Side-chain preferences of a minibinder for a dUTPase-like domain

The surface that the binder covers on its target, a dUTPase-like domain-containing protein, is made of a short helix and neighbouring loops. The helix presents aliphatic and basic side chains, while one loop presents a proline followed by acidic residues. The binder is a 74-residue miniprotein of three helices.

Target sequence: MNEKINVNPMIVRKLGLVKFGKYTEIQQVGIDLTIAEDVYLKHSEHKAVRLNEIVSVPDEMFALIFSRSTFNRQGILITSTVFEPGWRGIPTVSIYNLSGVDISIVKDTRIAQIIFFKADAASVYNGQYQNQFLEGENEK

Starting binder sequence: SEEERQRELYRTFLRVLSGMSSRDVARILAGNQEAQEEAAGGGVDPQEVVEIALVIRAAQLVLRRQARERARRQ

Here is the predicted structure of the unmutated complex.
């Protein structure tokens, strides 16, 4: 009865697992993340876009990113992948414009929501996207 | 009450941090120490200042416990 499946997004913020920018926003079960640059998509086009926020996933957690309903209702699909235990970096999401018209999304728009969960993990992340977009993380 | 809320929050921080590696706890500690330094310049909600301090306190305790645990295994 008292076991929750997500990690409270206020705790996620307070521990610094998501480093907030000016427009990053807490929601009921997750955190809205923001697009780092303006993006223009012709109909049927897709692009991978960088977000603003630094995400740090502890070894005992994982995270998922979902699109916001506002975009889904317009025929704009925003997808991402599983954020595995131990991953740290700035996320990328894919935006697919299925709306039938050309669209623009302005820098700092809230486009997706991240939710953290406790993990029963097989291993921790040791892949090529570790520290993605982080300046100086792997050097002195 | 505010005291009860802070106590509950601190217990939550301890619980969550205790399940993390020392590397992750140390990173969280360092980030919150930076936030504490920035908050000293003003313009930050006093409640956030208290919460940053609670994270720092919880992280320090967890790191101390984890260090004792490592020493025992050696």
């Amino acid at each position: 009865m008292n076991e929750k499946i997500n990690v409270n997004p206020m705790i996620v913020r307070k521990l610094g697992l998501v480093k907030f920018g000016k427009y990053t926003e807490i929601q009921q079960v997750g955190i809205d993340l923001t697009i780092a640059e303006d993006v223009y998509l012709k109909h049927s086009e897709h692009k991978a876009v960088r977000l603003n926020e630094i995400v740090s996933v502890p070894d005992e957690m994982f995270a998922l990113i979902f699109s916001r309903s506002t975009f889904n209702r317009q025929g704009i699909l925003i997808t991402s992948t599983v954020f595995e235990p131990g991953w740290r970096g700035i996320p990328t999401v894919s935006i697919y414009n299925l709306s039938g018209v050309d669209i623009s999304i302005v820098k700092d728009t809230r486009i997706a929501q991240i939710i953290f969960f406790k993990a029963d993990a097989a291993s921790v992340y040791n892949g090529q996207y570790q520290n993605q977009f982080l300046e100086g993380e792997n050097e002195k | 009450s505010e005291e009860e809320r802070q106590r509950e929050l601190y217990r939550t921080f301890l619980r969550v941090l205790s399940g993390m590696s020392s590397r992750d706890v140390a990173r969280i500690l360092a980030g919150n120490q930076e936030a504490q330094e920035e908050a000293a310049g003003g313009g930050v909600d006093p409640q956030e200042v208290v919460e940053i301090a609670l994270v720092i306190r919880a992280a320090q305790l967890v790191l101390r416990r984890q260090a004792r645990e490592r020493a025992r295994r050696q």

All structures and binding outcomes here come from computation, not measurement. Each mutant is compared with the reference, the best design up to that point, and target residues are always identified as such.

In the starting design, binder residues Phe13, Val16, Leu17, Ile28 and Val55 gather around target Leu15. Thr12 rests on target Ile11 and Met20 on target Pro58, while salt bridges join Arg23 to target Asp59 and Glu51 to target Lys14.

In predicted binding, the Arg23Asn + Ile28Trp mutant is severely impaired. In the reference, Arg23 pairs with target Asp59, and Ile28, also on helix 2, lies against target Leu15 and Leu17. The mutant cannot be placed reliably on the target. Lost charge or added bulk could be responsible, but the effects cannot be separated.

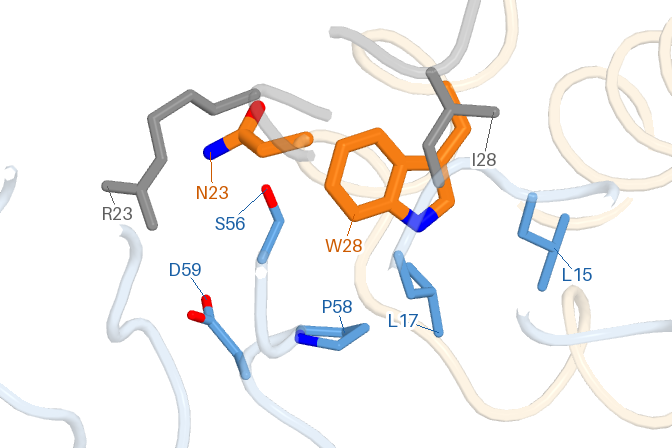
Arg23Asn + Ile28Trp near target Leu15, Leu17, Pro58 and Asp59, with old side chains in gray, new ones in orange and target residues in blue. Throughout, dashed lines are the polar contacts of just the one model drawn; the description keeps to bonds found in a majority of the models.

Once Ser21Asn + Gln47Glu is introduced, the binder is expected to grip the target far more loosely than the reference does. Ser21, in the loop after helix 1, only grazes target Asp59 and Glu60, and Gln47 on helix 3 has no stable contact. No dependable complex emerges, and these sparse contacts do not explain why.

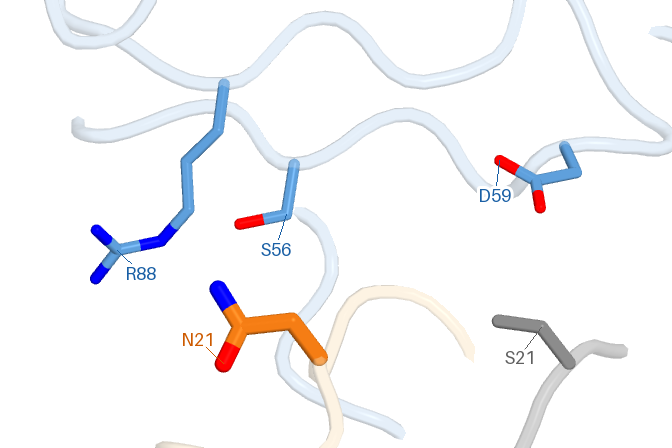
Ser21Asn, overlaid on the reference pose, with target Ser56, Asp59 and Arg88.

Ser21Asn + Arg23Tyr sharply lowers predicted binding. The mutant's position on the target is uncertain. Tyrosine cannot reproduce the salt bridge from Arg23 to target Asp59, which may matter beside an acidic loop, although that replacement is not tested alone.

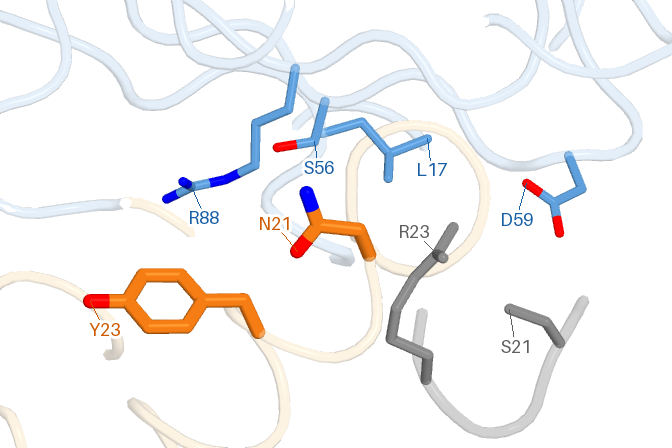
Ser21Asn + Arg23Tyr, overlaid on the reference pose, with target Leu17, Ser56, Asp59 and Arg88.

The modelled interface of Ser21Asn + Asn32Gln is much better than that of the reference. Where serine made only glancing contact, Asn21 hydrogen-bonds to target Asp59 and, through its own backbone, to target Glu60. On helix 2, Asn32 merely brushed target Lys14 and Leu15, whereas the longer glutamine reaches a hydrogen bond with the backbone of that lysine. Both replacements are carried forward. Since Ser21Asn also appears in two poor mutants, its effect seems to depend on what accompanies it, and it cannot take the credit alone.

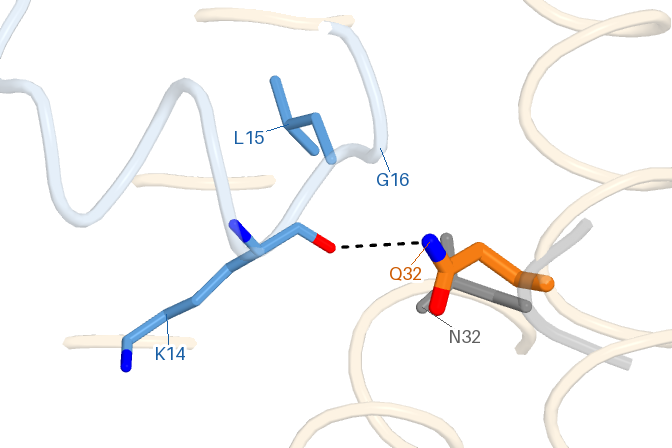
Asn32Gln beside target Lys14, Leu15 and Gly16.

The binder with Met20Glu is predicted to be a far weaker candidate than the reference. The loop residue Met20 lies against target Pro58, and with glutamate there the binder finds no well-defined placement. A carboxylate is probably a poor partner for the nonpolar proline ring, especially with target Asp59 and Glu60 next to it.

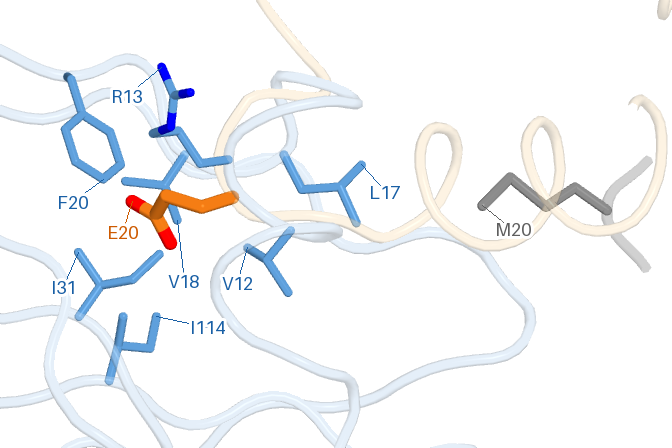
Met20Glu, overlaid on the reference pose, with target residues including Val12, Arg13, Leu17 and Phe20.

In terms of computed binding, the Glu51Asp mutant is improved. On helix 3, Glu51 forms salt bridges with target Arg13 and Lys14. The shorter aspartate keeps both the bridge to the lysine and the packing against it, but gives up the arginine, and Val16 loses its contact with target Leu15. These changes offer no clear reason for the gain. Asp51 becomes part of the reference.

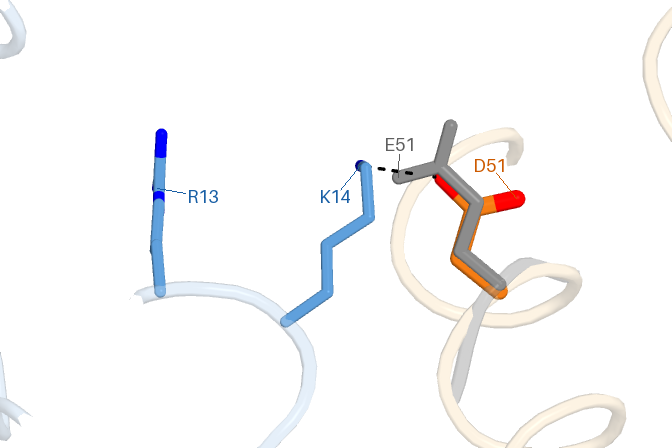
Glu51Asp beside target Arg13 and Lys14.

With Ile28Arg + Glu48Tyr in place, the binder is predicted to hold the target much more loosely than the reference does. Glu48 on helix 3 scarcely reaches target Arg13, whereas Ile28 sits against target Leu15 and Leu17. No trustworthy arrangement is found for the mutant. A charge driven against those leucines is a plausible cause, though the tyrosine may contribute.

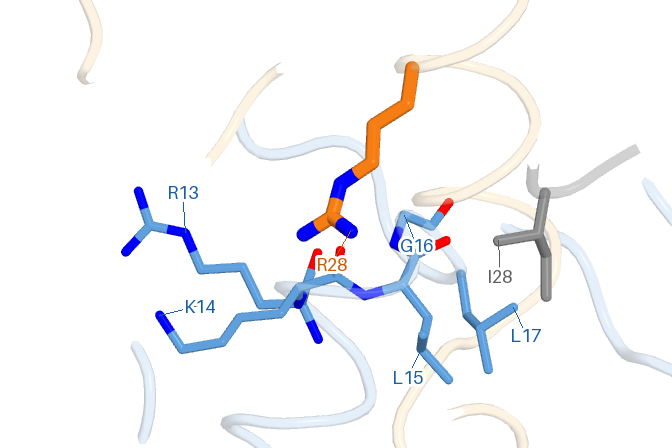
Ile28Arg, overlaid on the reference pose, with target residues Arg13 to Leu17.

Met20Ile + Glu48Leu greatly reduces expected binding. The replacements affect the packing against target Pro58 and the marginal contact with target Arg13, and they leave the binding mode unresolved. Isoleucine is nonpolar but lacks the reach and flexibility of methionine, while leucine removes a negative charge near the basic target helix. Either could matter.

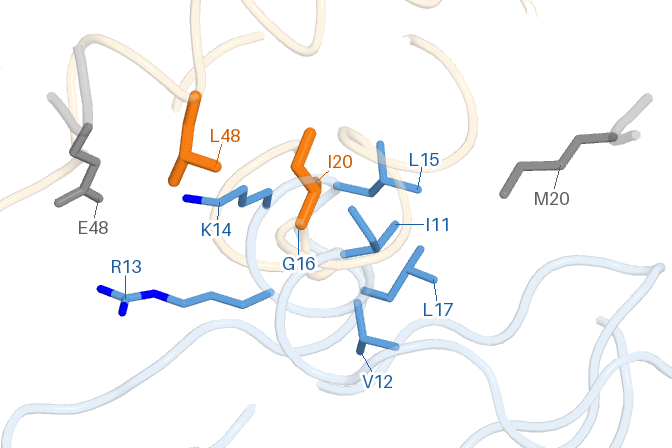
Met20Ile + Glu48Leu, overlaid on the reference pose, with target residues Ile11 to Leu17.

For Glu48Arg + Val55Arg, the predicted interface is far worse than that of the reference. Val55 on helix 3 ordinarily touches target Leu15, and Glu48 lies at the fringe near target Arg13. The mutant has no reliable docked position, perhaps because it trades a nonpolar contact for added positive charge close to target Arg13 and Lys14.

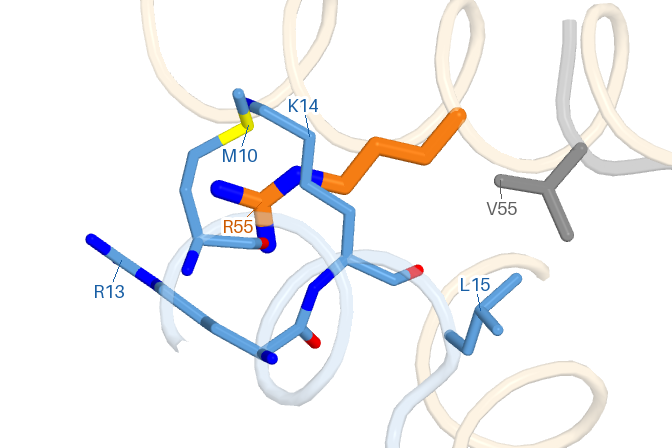
Val55Arg, overlaid on the reference pose, with target Met10, Arg13, Lys14 and Leu15.

The binder carrying Met20Gln is a weaker candidate than the reference in the prediction. Gln20 leans on target Glu60 instead of target Pro58. Asn21 loses its backbone hydrogen bond to target Glu60, and although Asp24 no longer crowds that like charge, the relief apparently does not compensate. Glutamine is close to methionine in length, so the position seems to need nonpolar character as well as reach.

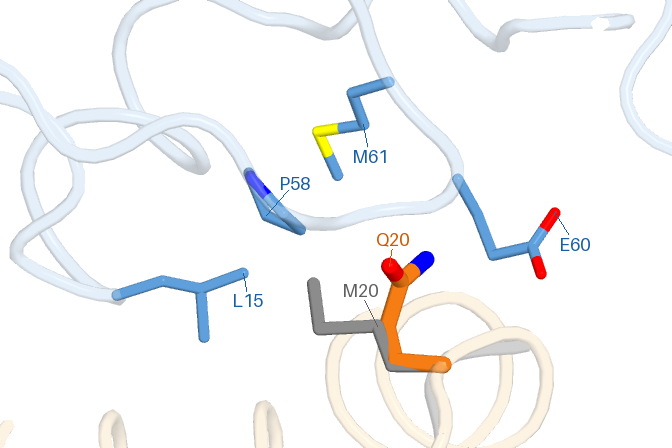
Met20Gln among target Leu15, Pro58, Glu60 and Met61.

As modelled, binding of the Ile28Met mutant is greatly impaired. Methionine still contacts target Leu15 and Leu17, and Val16 even regains its contact with target Leu15, so the pattern of contacts does not account for the loss. The compact, branched isoleucine may simply fit this spot better than a flexible chain.

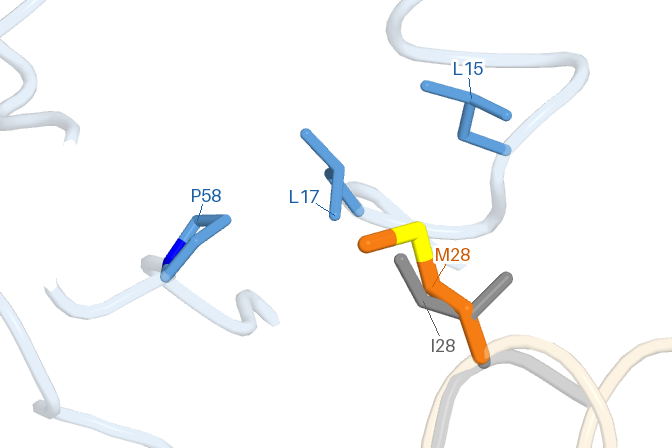
Ile28Met beside target Leu15, Leu17 and Pro58.

After Phe13Asp + Leu17Met, the binder's expected grip is far looser than that of the reference. On helix 1, Phe13 spans target Ile11, Lys14 and Leu15, but aspartate reaches only the leucine, which position 17 touches both before and after. Val55 gains contact with target Lys14, while Asp51 loses its salt bridge to it. Exchanging a broad aromatic face for a small charged group is the likelier cause, although neither replacement is isolated.

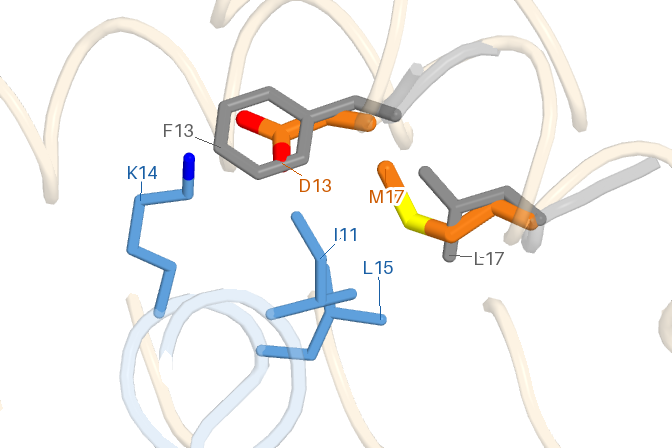
Phe13Asp + Leu17Met facing target Ile11, Lys14 and Leu15.

Gly19Ser + Asp51Met lowers computed binding by a large margin. Position 19, at the end of helix 1, only skims target Glu60 with either residue. Met51 still lies against target Lys14 but cannot form a salt bridge, and Leu9 loses its contact with the same lysine. This suggests that the charge at position 51 is useful, though the loss of glycine could also strain the adjoining turn.

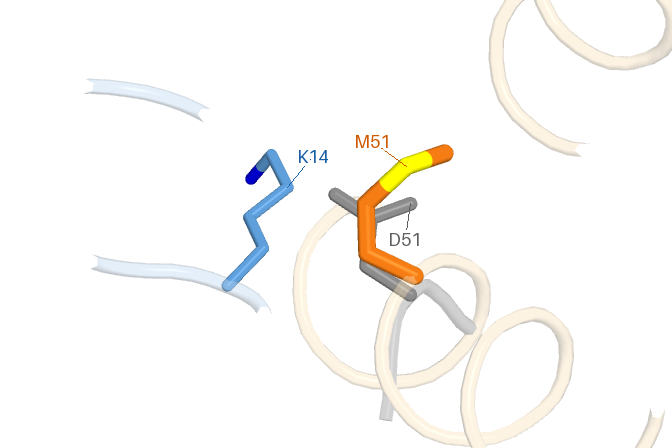
Asp51Met beside target Lys14.

The computed interface of Asp24Ser + Gln32Met is better than that of the reference. On helix 2, Asp24 holds a negative charge close to target Asp59 and Glu60. Serine removes that charge, preserves the packing against target Pro58 and the hydrogen bond to the backbone of target Asp59, and adds a hydrogen bond to target Glu60. Gln32, which in this reference only grazes target Lys14, Leu15 and Gly16, gives way to a methionine that settles against the leucine.

Elsewhere, Asn21 gains packing against target Asp59 and a further hydrogen bond to target Glu60, and Arg27 bonds to the backbone of target Gly86. Packing is lost between Phe13 and target Ile11, Leu17 and target Leu15, and Asp51 and target Lys14. Reduced repulsion and the new nonpolar contact may both contribute, and the pair is carried forward.

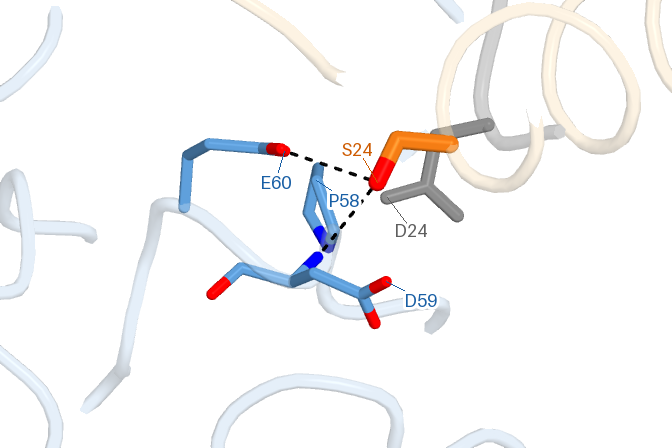
Asp24Ser beside target Pro58, Asp59 and Glu60.

With Ile28Lys + Met32Val, the binder is predicted to be a much weaker candidate than the reference. Both original side chains touch target Leu15, and Ile28 also meets target Leu17. The mutant cannot be positioned with confidence. Lysine brings charge to a nonpolar patch and valine shortens the reach of position 32, so either may disturb the packing.

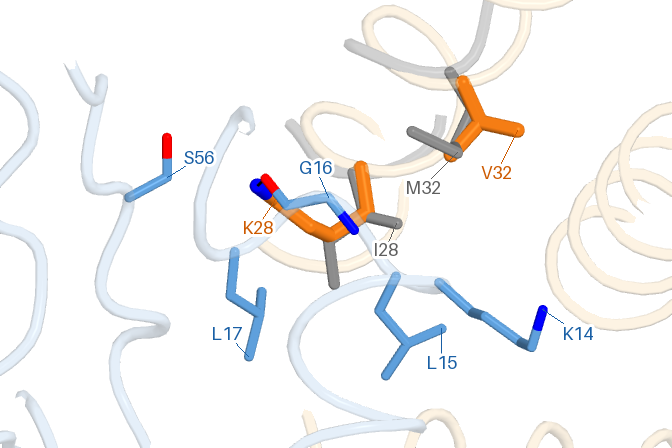
Ile28Lys + Met32Val near target Lys14, Leu15, Gly16 and Leu17.

Predicted binding of the Thr12Tyr + Val55Tyr mutant is heavily impaired. On helix 1, Tyr12 keeps the contact that threonine made with target Ile11, but Tyr55 lies against target Lys14 instead of target Leu15. Leu9 loses contact with that lysine and Met20 with target Pro58, although Arg5 also ceases to crowd the lysine's positive charge. Such scattered changes suggest that the larger rings shift how the binder sits.

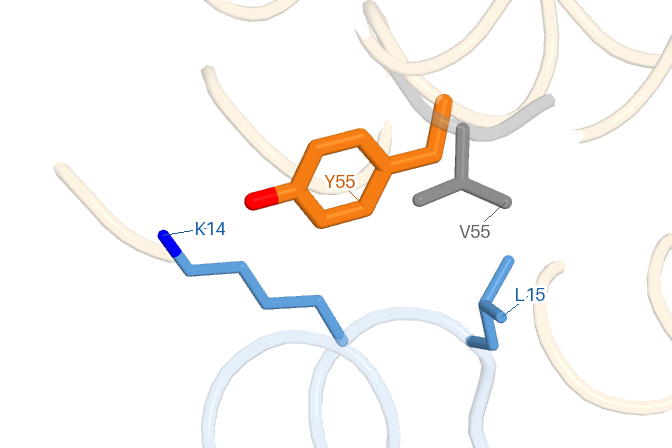
Val55Tyr beside target Lys14 and Leu15.

Once Glu37Ala is made, the binder is expected to grip the target about as tightly as the reference does. Neither residue at this helix 2 position makes a lasting contact with the target, which probably explains the tolerance. A salt bridge appears between Glu48 and target Arg13 without evident benefit, and the replacement is not retained.

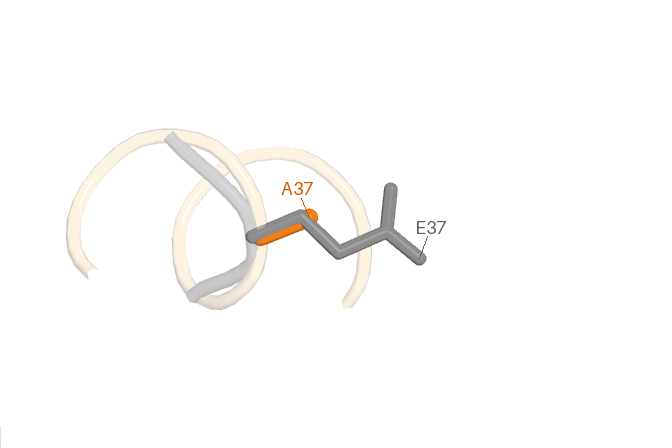
Glu37Ala, with no target residue close enough to be drawn.

The best design overall is Ser21Asn + Asp24Ser + Asn32Met + Glu51Asp relative to the starting binder, and its predicted binding is far better, with a confidently modelled interface.

Final binder sequence: SEEERQRELYRTFLRVLSGMNSRSVARILAGMQEAQEEAAGGGVDPQEVVDIALVIRAAQLVLRRQARERARRQ

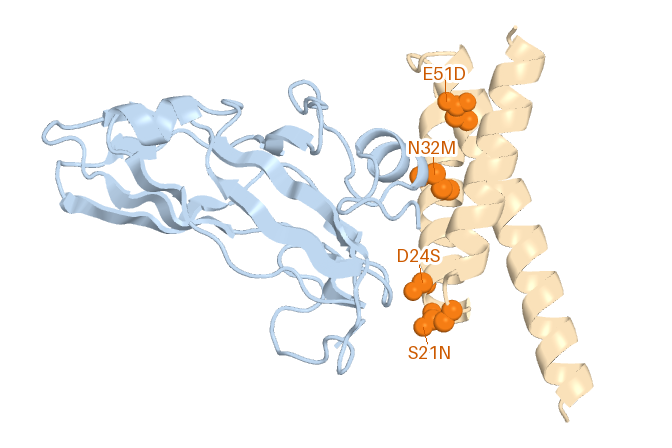
The whole final complex, with the target in pale blue, the binder in pale orange and the side chains that differ from the start as orange spheres.

The predictions favor a binder that covers target Leu15 and its neighbours with closely fitting nonpolar side chains: aromatic Phe13, branched Ile28 and Val55, and flexible Met32. Thr12 meets target Ile11, and Leu9 meets target Lys14. That lysine also takes an acidic partner at position 51, where aspartate is preferred to glutamate, while Glu38 pairs with target Lys19. At the acidic loop, the favored arrangement has methionine at position 20 against target Pro58, neutral hydrogen-bonding residues such as Asn21 and Ser24 facing target Asp59 and Glu60, and the positive charge of Arg23 paired with target Asp59.

The clearest things to avoid, because single replacements isolate them, are glutamate or glutamine at position 20 and even the conservative methionine at position 28. With less certainty, the paired replacements argue against charge or extra bulk at positions 28 and 55, a small acidic residue at position 13, and removal of the salt bridges at positions 23 and 51.